Target, an endonuclease: MTTPTLLEWQRKHGITAEALADLVAMVGLDVPRSTKDTPEARVQDEARLLASKMGWRLFRNNVGVLKDERGVPVRYGIANDSPAMNKRIKSSDLIGIRPVVITPDMVGSTIGQFVAREVKKAGWKYKGTEHEQAQLAFGTLIIGLGGDFKFWSGEGEL

Starting design, a 78-residue minibinder: MTQNERLMQWRADNGLTMQEYNQVIIDLGEAQLEVLDEAPDDTTAEENEEAVIKIIMEKTGLSHDTVKYLIEILQGKV

Computed backbone of the complex, before any changes:
Amino acid sequence: MTTPTLLEWQRKHGITAEALADLVAMVGLDVPRSTKDTPEARVQDEARLLASKMGWRLFRNNVGVLKDERGVPVRYGIANDSPAMNKRIKSSDLIGIRPVVITPDMVGSTIGQFVAREVKKAGWKYKGTEHEQAQLAFGTLIIGLGGDFKFWSGEGEL
Amino acid sequence: MTQNERLMQWRADNGLTMQEYNQVIIDLGEAQLEVLDEAPDDTTAEENEEAVIKIIMEKTGLSHDTVKYLIEILQGKV
């Protein structure tokens, strides 16, 4: 007899997304965010699917504060460096990149380029660890979509 | 030379339009993700990279050395 997944259990017993989220929070389960079944989560999942079909890439921007192992608050997410910044700027739930083909009528216009920098310690060199391979794969995709990615260890042009 | 300048020289050396270049780069990133998803736990970084190179050679017709150099630019080795 196999243990059902949390989602299988939810569907079997007709558990609302709100009730499941309450249970997950109460017992501290480590579940993927895509298993959170709220109206907002469903709309975000749909948006990411549509974006992917159009050749865009949208990423979740989870913003919040958690405590590390020492009890020290750690802020995460775009535009959340401090409580003061968070009060002035609210970054979007989905952030991403899409290619833009430049046409003659766009010459002289300004468009924004998506920029990604994978920051490493001084003296770092690519070793091909699994973590580094994943970072390279992300950066490669950004470049292919017209963005600007590199590893940067504090030397040379950003 | 900056990384972007090296990438543009690589594109020019291989006679690619910007659209062809962008597609090669997208294909490369997707191959890297595919290989990472499918690789057995005990494959080496070198084995994974070689699998990626072979995928891109098949899709593009570019030589092994040409694809290898592109990857090295992206890794920051050149």

The site centres on a target helix spanning E130 to L145, flanked by a loop bearing Y126 and G128 and by strands bearing R57 and F149. Binder helix 2 lies along the target helix, and its E30 forms a salt bridge with target R57. Binder helix 1 meets target I143 and F149, while helices 3 and 4 reach the loop. All effects on binding described here, like the structures behind them, are computed predictions and not laboratory measurements.

## Design 1: I25W, K77M

The I25W and K77M pair appears detrimental to predicted binding. In the starting design, binder I25 on helix 2 rests against target T140, I143 and G144, and binder K77, near the C terminus, against target Y126. The variant cannot be placed reliably. Tryptophan may be too bulky to fit between the helices, but either swap could be responsible, and neither is kept.

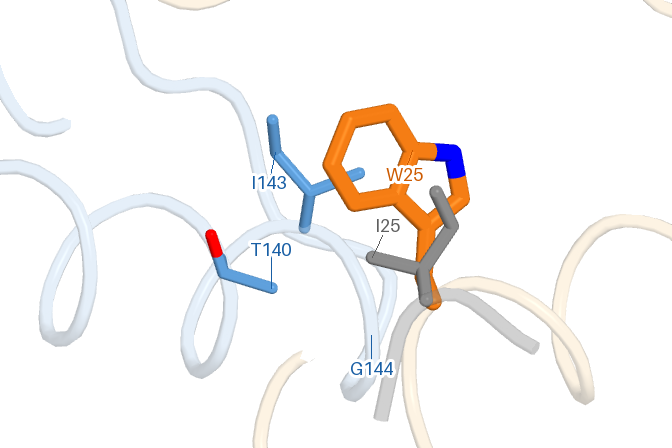
I25W beside target T140, I143 and G144, with the old side chain gray, the new one orange and target residues blue. Throughout, dashed lines are the polar contacts of just the one model drawn; the discussion ignores those that don't recur across predictions.

## Design 2: N22E, I26Y

Probably, N22E with I26Y leaves the modelled binder holding the target just as tightly. Both lie on helix 2. Binder position 22 remains peripheral, while the larger Y26 reaches beyond target G144 to L141 and L145. This added nonpolar contact brings no net gain, perhaps because binder L36 loses touch with target A134. The working design is unchanged.

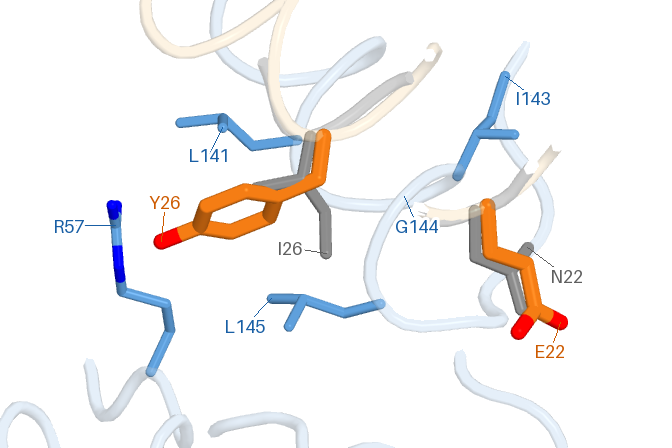
I26Y and N22E with target R57, L141, I143, G144 and L145.

## Design 3: N48E, L74D, K77E

Combining N48E, L74D and K77E is predicted to be a large setback. Beforehand, binder N48 on helix 3 hydrogen-bonds to target Q133, binder L74 on helix 4 grazes target L136, T140, I143 and F151, and binder K77 meets target Y126. No dependable complex emerges, and the swaps are dropped. A carboxylate at position 74 could be costly to desolvate against that largely nonpolar patch, although its effect is not isolated.

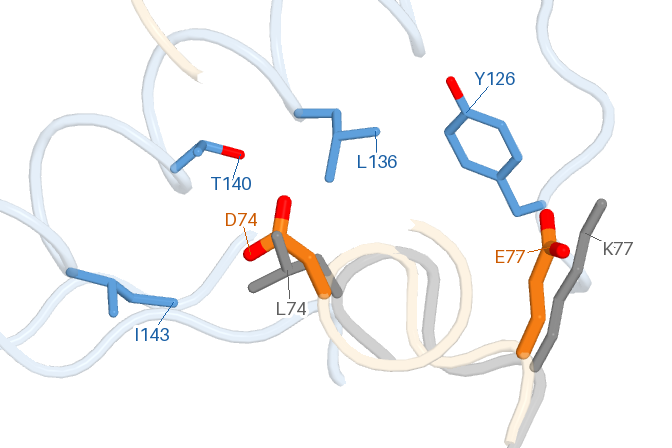
L74D and K77E overlaid on the earlier design's pose, with target Y126, L136, T140 and I143.

## Design 4: L74R

The L74R mutant is expected to bind far less avidly than the working design. It has no well-defined placement and is discarded. Binder position 74 therefore matters despite leucine's light contact. The nonpolar surface around target L136 and I143 plausibly disfavors either charge, consistent with design 3, though leucine might also support the binder's own fold.

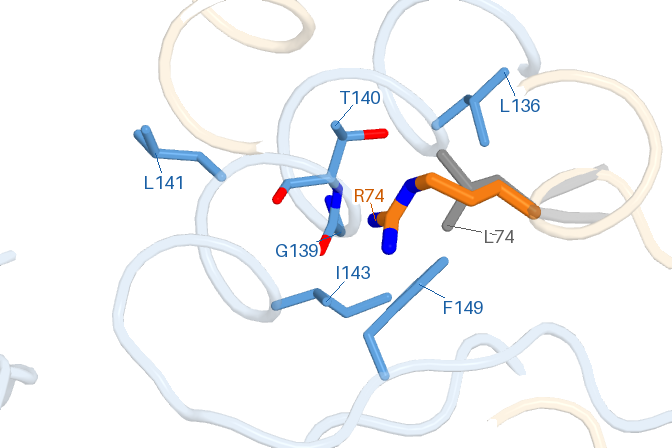
L74R overlaid on the earlier design's pose, with target residues including L136, T140, I143 and F149.

## Design 5: Q32L

Q32L appears inconsequential for predicted binding. On helix 2, binder Q32 touches target A137 and hydrogen-bonds to target T140. Leucine gives up that bond but lies against target L136, A137 and T140, suggesting an even trade of polar for hydrophobic contact. The working design stays as it is.

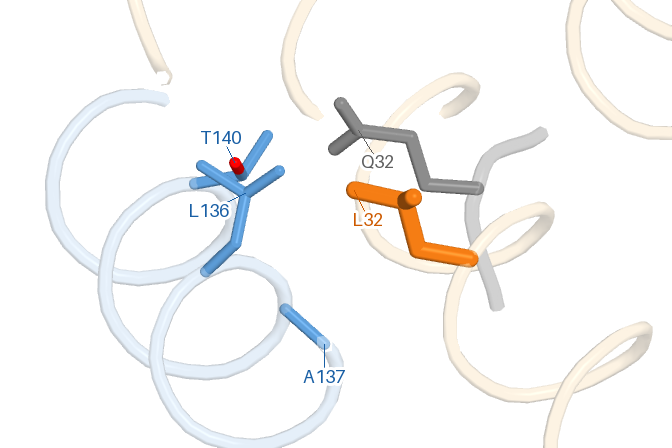
Q32L with target L136, A137 and T140.

## Design 6: Q3Y, L7V, L74W

Together, Q3Y, L7V and L74W probably leave the modelled binder attached far less tightly. On helix 1, binder Q3 originally hydrogen-bonds to the target F149 backbone, and binder L7 leans on target I143. The variant's position is uncertain, and it is set aside. Tyrosine may disrupt the bond, valine may fall short, or tryptophan on helix 4 may crowd the target helix; these explanations cannot be separated.

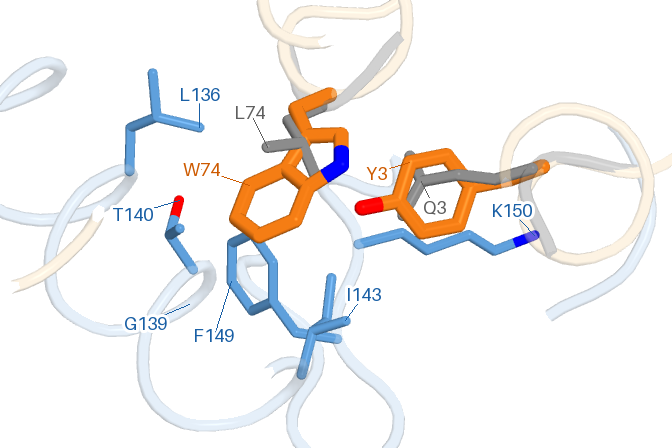
Q3Y and L74W overlaid on the earlier design's pose, with target residues including L136, I143, F149 and K150.

## Design 7: V52T

V52T is likely a wash for computed affinity. Binder position 52, on helix 3, makes no consistent target contact as either valine or the similarly shaped threonine. Binder L36 slips away from target A134 without evident cost. The swap is not retained.

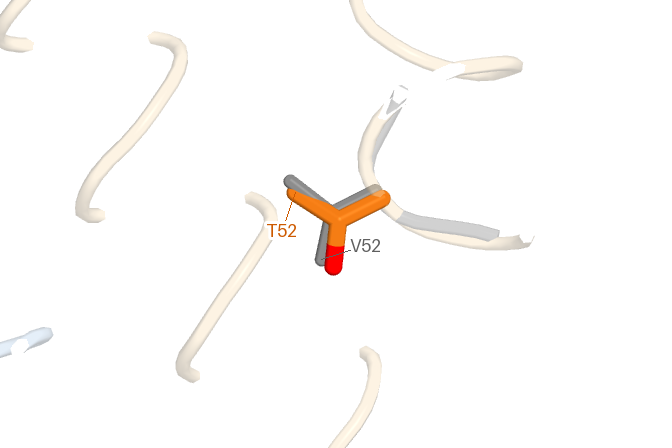
V52T, with no target residue near enough to be drawn.

## Design 8: L36A

The L36A mutant is predicted to bind less avidly than the working design. Binder L36 extends from helix 2 onto target Q133 and A134, whereas the alanine variant finds no reliable docking position. A methyl group is presumably too short to cover this surface, and leucine stays.

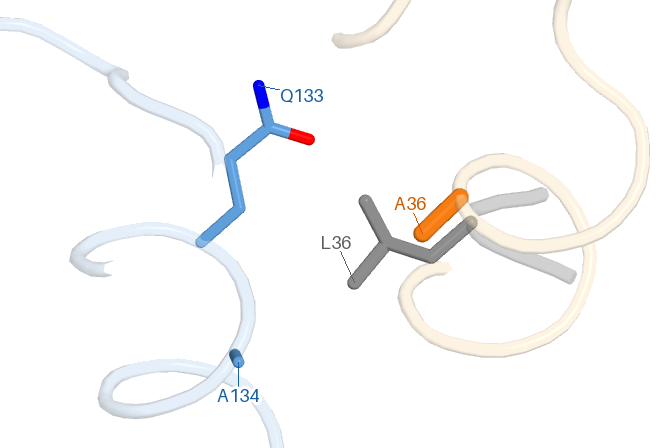
L36A with target Q133 and A134.

## Design 9: Y21F, G29K, L36I

The set Y21F, G29K and L36I appears strongly detrimental to predicted binding. All lie on helix 2, where binder Y21 skims target I143, binder G29 lightly meets target A137, T140 and L141, and binder L36 covers target Q133 and A134. The variant yields no trustworthy arrangement and is dropped. Lysine may not fit where glycine allows a close approach, but no swap can be singled out.

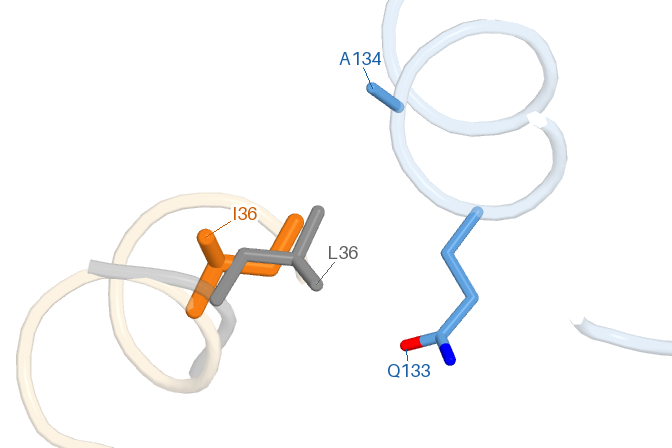
L36I overlaid on the earlier design's pose, with target Q133 and A134.

## Design 10: Q32L, L33G, N48R

Probably, Q32L, L33G and N48R leave the modelled binder holding the target far more tightly. On helix 2, binder L32 now sits against target Q133, L136 and A137, with a backbone hydrogen bond to Q133, while binder G33 keeps only a trace of leucine's contact with target A137. On helix 3, binder R48 preserves asparagine's hydrogen bond to target Q133, adds one to the target G128 backbone, and lies along target E130 and Q133. Binder L36 also gains contact with target E130.

Arginine's reach may secure the target loop while glycine lets the helices settle closer. Q32L alone is neutral, so the gain seems to require one or both of the other swaps. All three enter the working design.

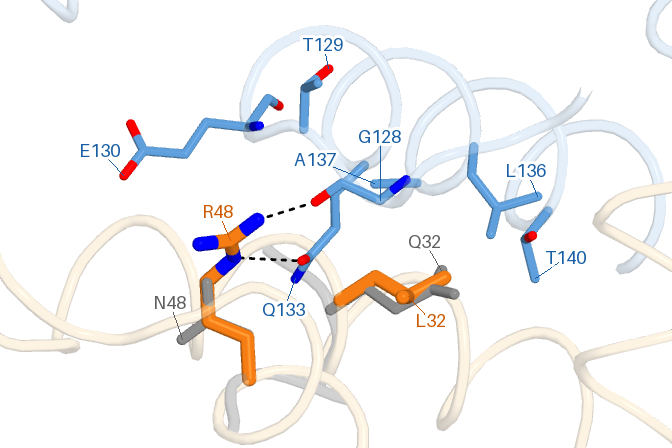
Q32L and N48R, with the old binder overlaid on the new pose, beside target residues including G128, E130, Q133, L136 and A137.

## Design 11: D42S

D42S is predicted to be a wash. This binder loop position has no persistent target contact before or after, which may explain why its charge seems dispensable. The swap is not carried forward.

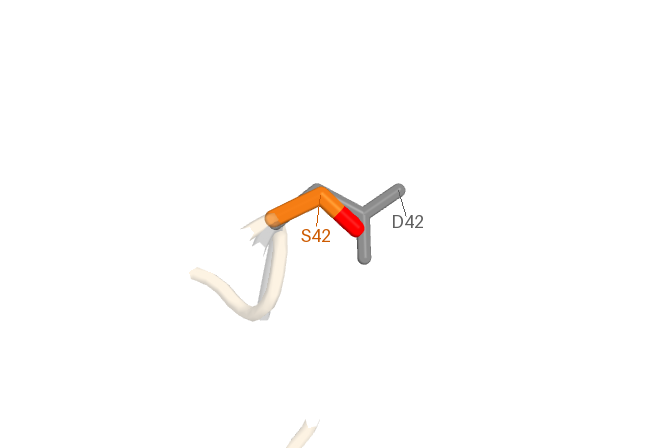
D42S, with no target residue within drawing range.

## Design 12: T60H, I71L

The T60H and I71L double mutant is expected to bind more avidly than the working design. Binder position 60, on helix 3, makes no stable target contact with either side chain. On helix 4, binder L71 brushes target L136, which isoleucine does not consistently reach. Leucine's shape may suit this nonpolar edge, but so faint a contact hardly explains the gain, and neither swap is tested alone. Both are kept.

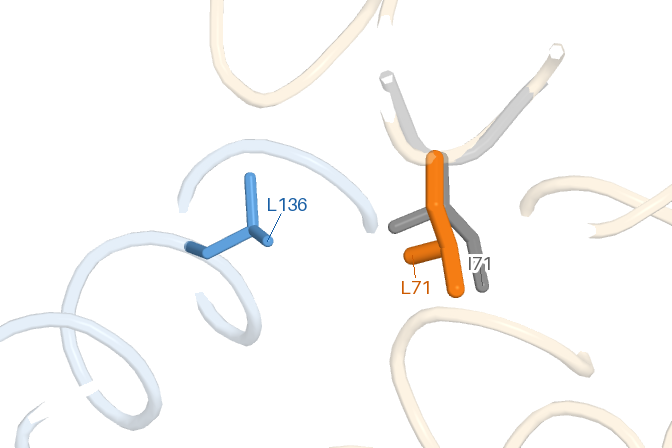
I71L with target L136.

## Design 13: N22Q, L28H

N22Q with L28H appears severely detrimental to predicted binding. On helix 2, binder position 22 stays marginal near target G144, and binder H28 contacts target T140 as leucine does, so the contacts leave the loss unexplained. The polar imidazole may be poorly accommodated in leucine's place, although N22Q could contribute. Neither is adopted.

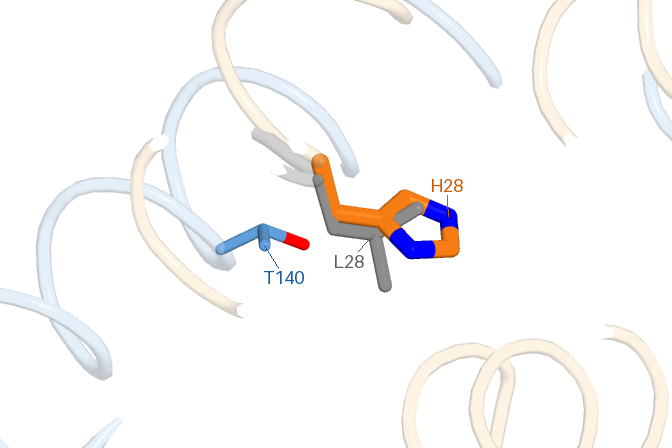
L28H with target T140.

## Design 14: L36I

Probably, L36I leaves predicted binding just as tight. Binder I36 still covers target Q133 and A134 but releases target E130, which forms a salt bridge with binder R48. Given the loss with alanine, aliphatic bulk seems to matter more here than branching. The working design retains leucine.

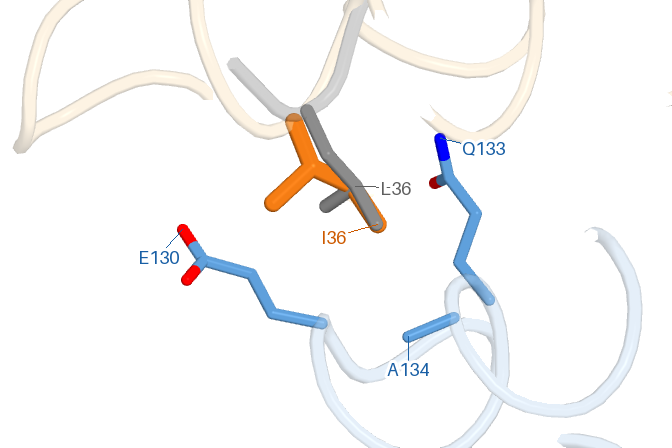
L36I with target E130, Q133 and A134.

## Design 15: Q75I

Q75I is likely a wash for modelled affinity. On helix 4, isoleucine maintains glutamine's contact with target Y126 and adds target L136, while binder K77 parts from Y126. The hydrophobic gain and the neighbouring loss may cancel, and glutamine remains.

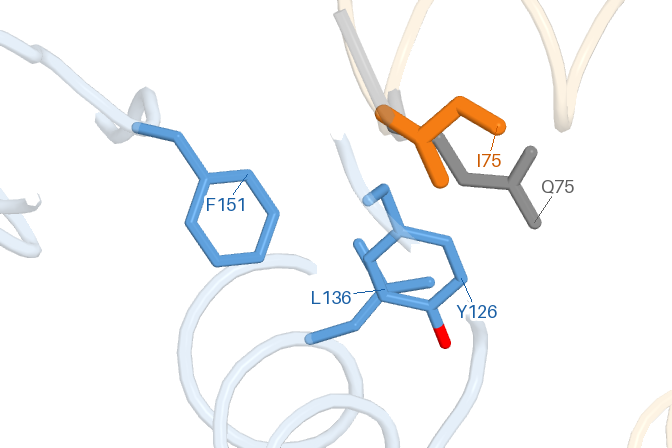
Q75I with target Y126, L136 and F151.

## Design 16: I25L

The I25L mutant is predicted to bind more avidly than the working design. Binder L25 keeps isoleucine's packing against target I143 but not against T140 or G144, and its helix 2 neighbour I26 gains contact with target L141. Moving the side-chain branch away from the backbone may let the helix seat more comfortably. The swap is kept.

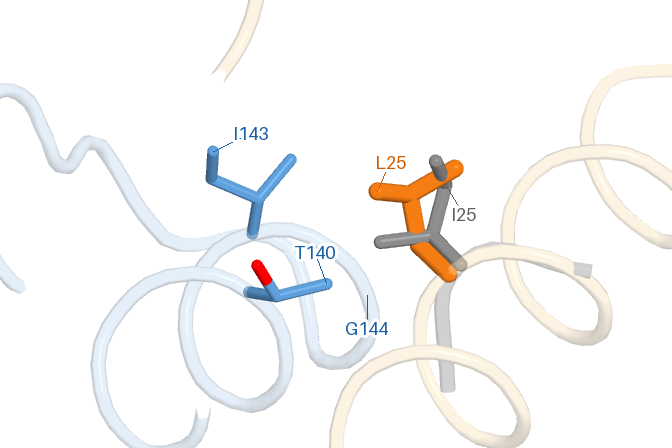
I25L with target T140, I143 and G144.

## Final design and target preferences

Design 16 is the best overall. It carries I25L, Q32L, L33G, N48R, T60H and I71L, has a confidently modelled interface, and is predicted to bind far better than the starting design.

Final sequence: MTQNERLMQWRADNGLTMQEYNQVLIDLGEALGEVLDEAPDDTTAEEREEAVIKIIMEKHGLSHDTVKYLLEILQGKV

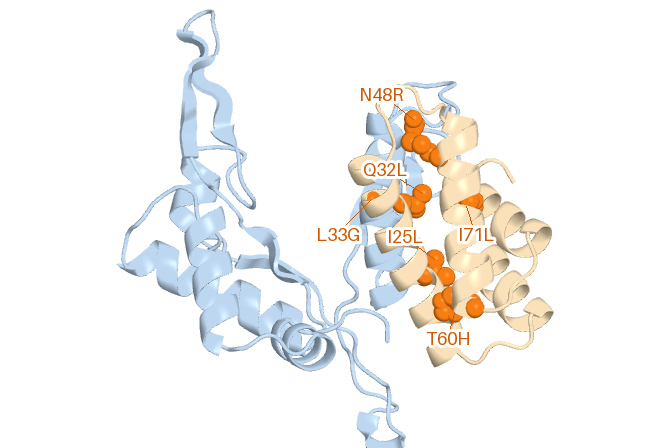
The final complex, with the target pale blue, the binder pale orange and side chains that differ from the start as orange spheres.

The predictions favor an aliphatic face on binder helix 2, with L25, I26, L28, L32 and leucine or isoleucine at 36 covering the target helix from E130 to L145. Polar anchors surround it: binder Q3 to the target F149 backbone, binder E30 to target R57, and binder R48 to target G128 and Q133. The largest predicted gain comes with binder L32, G33 and R48 together. At the edges, binder L7 covers target I143, and binder Q75 and K77 lean on target Y126.

The predictions most clearly disfavor arginine in place of binder L74 and shortening binder L36 to alanine. Other binder changes are suspect only from combined swaps, notably tryptophan at 25, histidine at 28, lysine at 29, and aspartate or tryptophan at 74. Overall, they favor medium-sized nonpolar side chains along the target helix, small residues where the helices approach closely, and long polar side chains at the rim.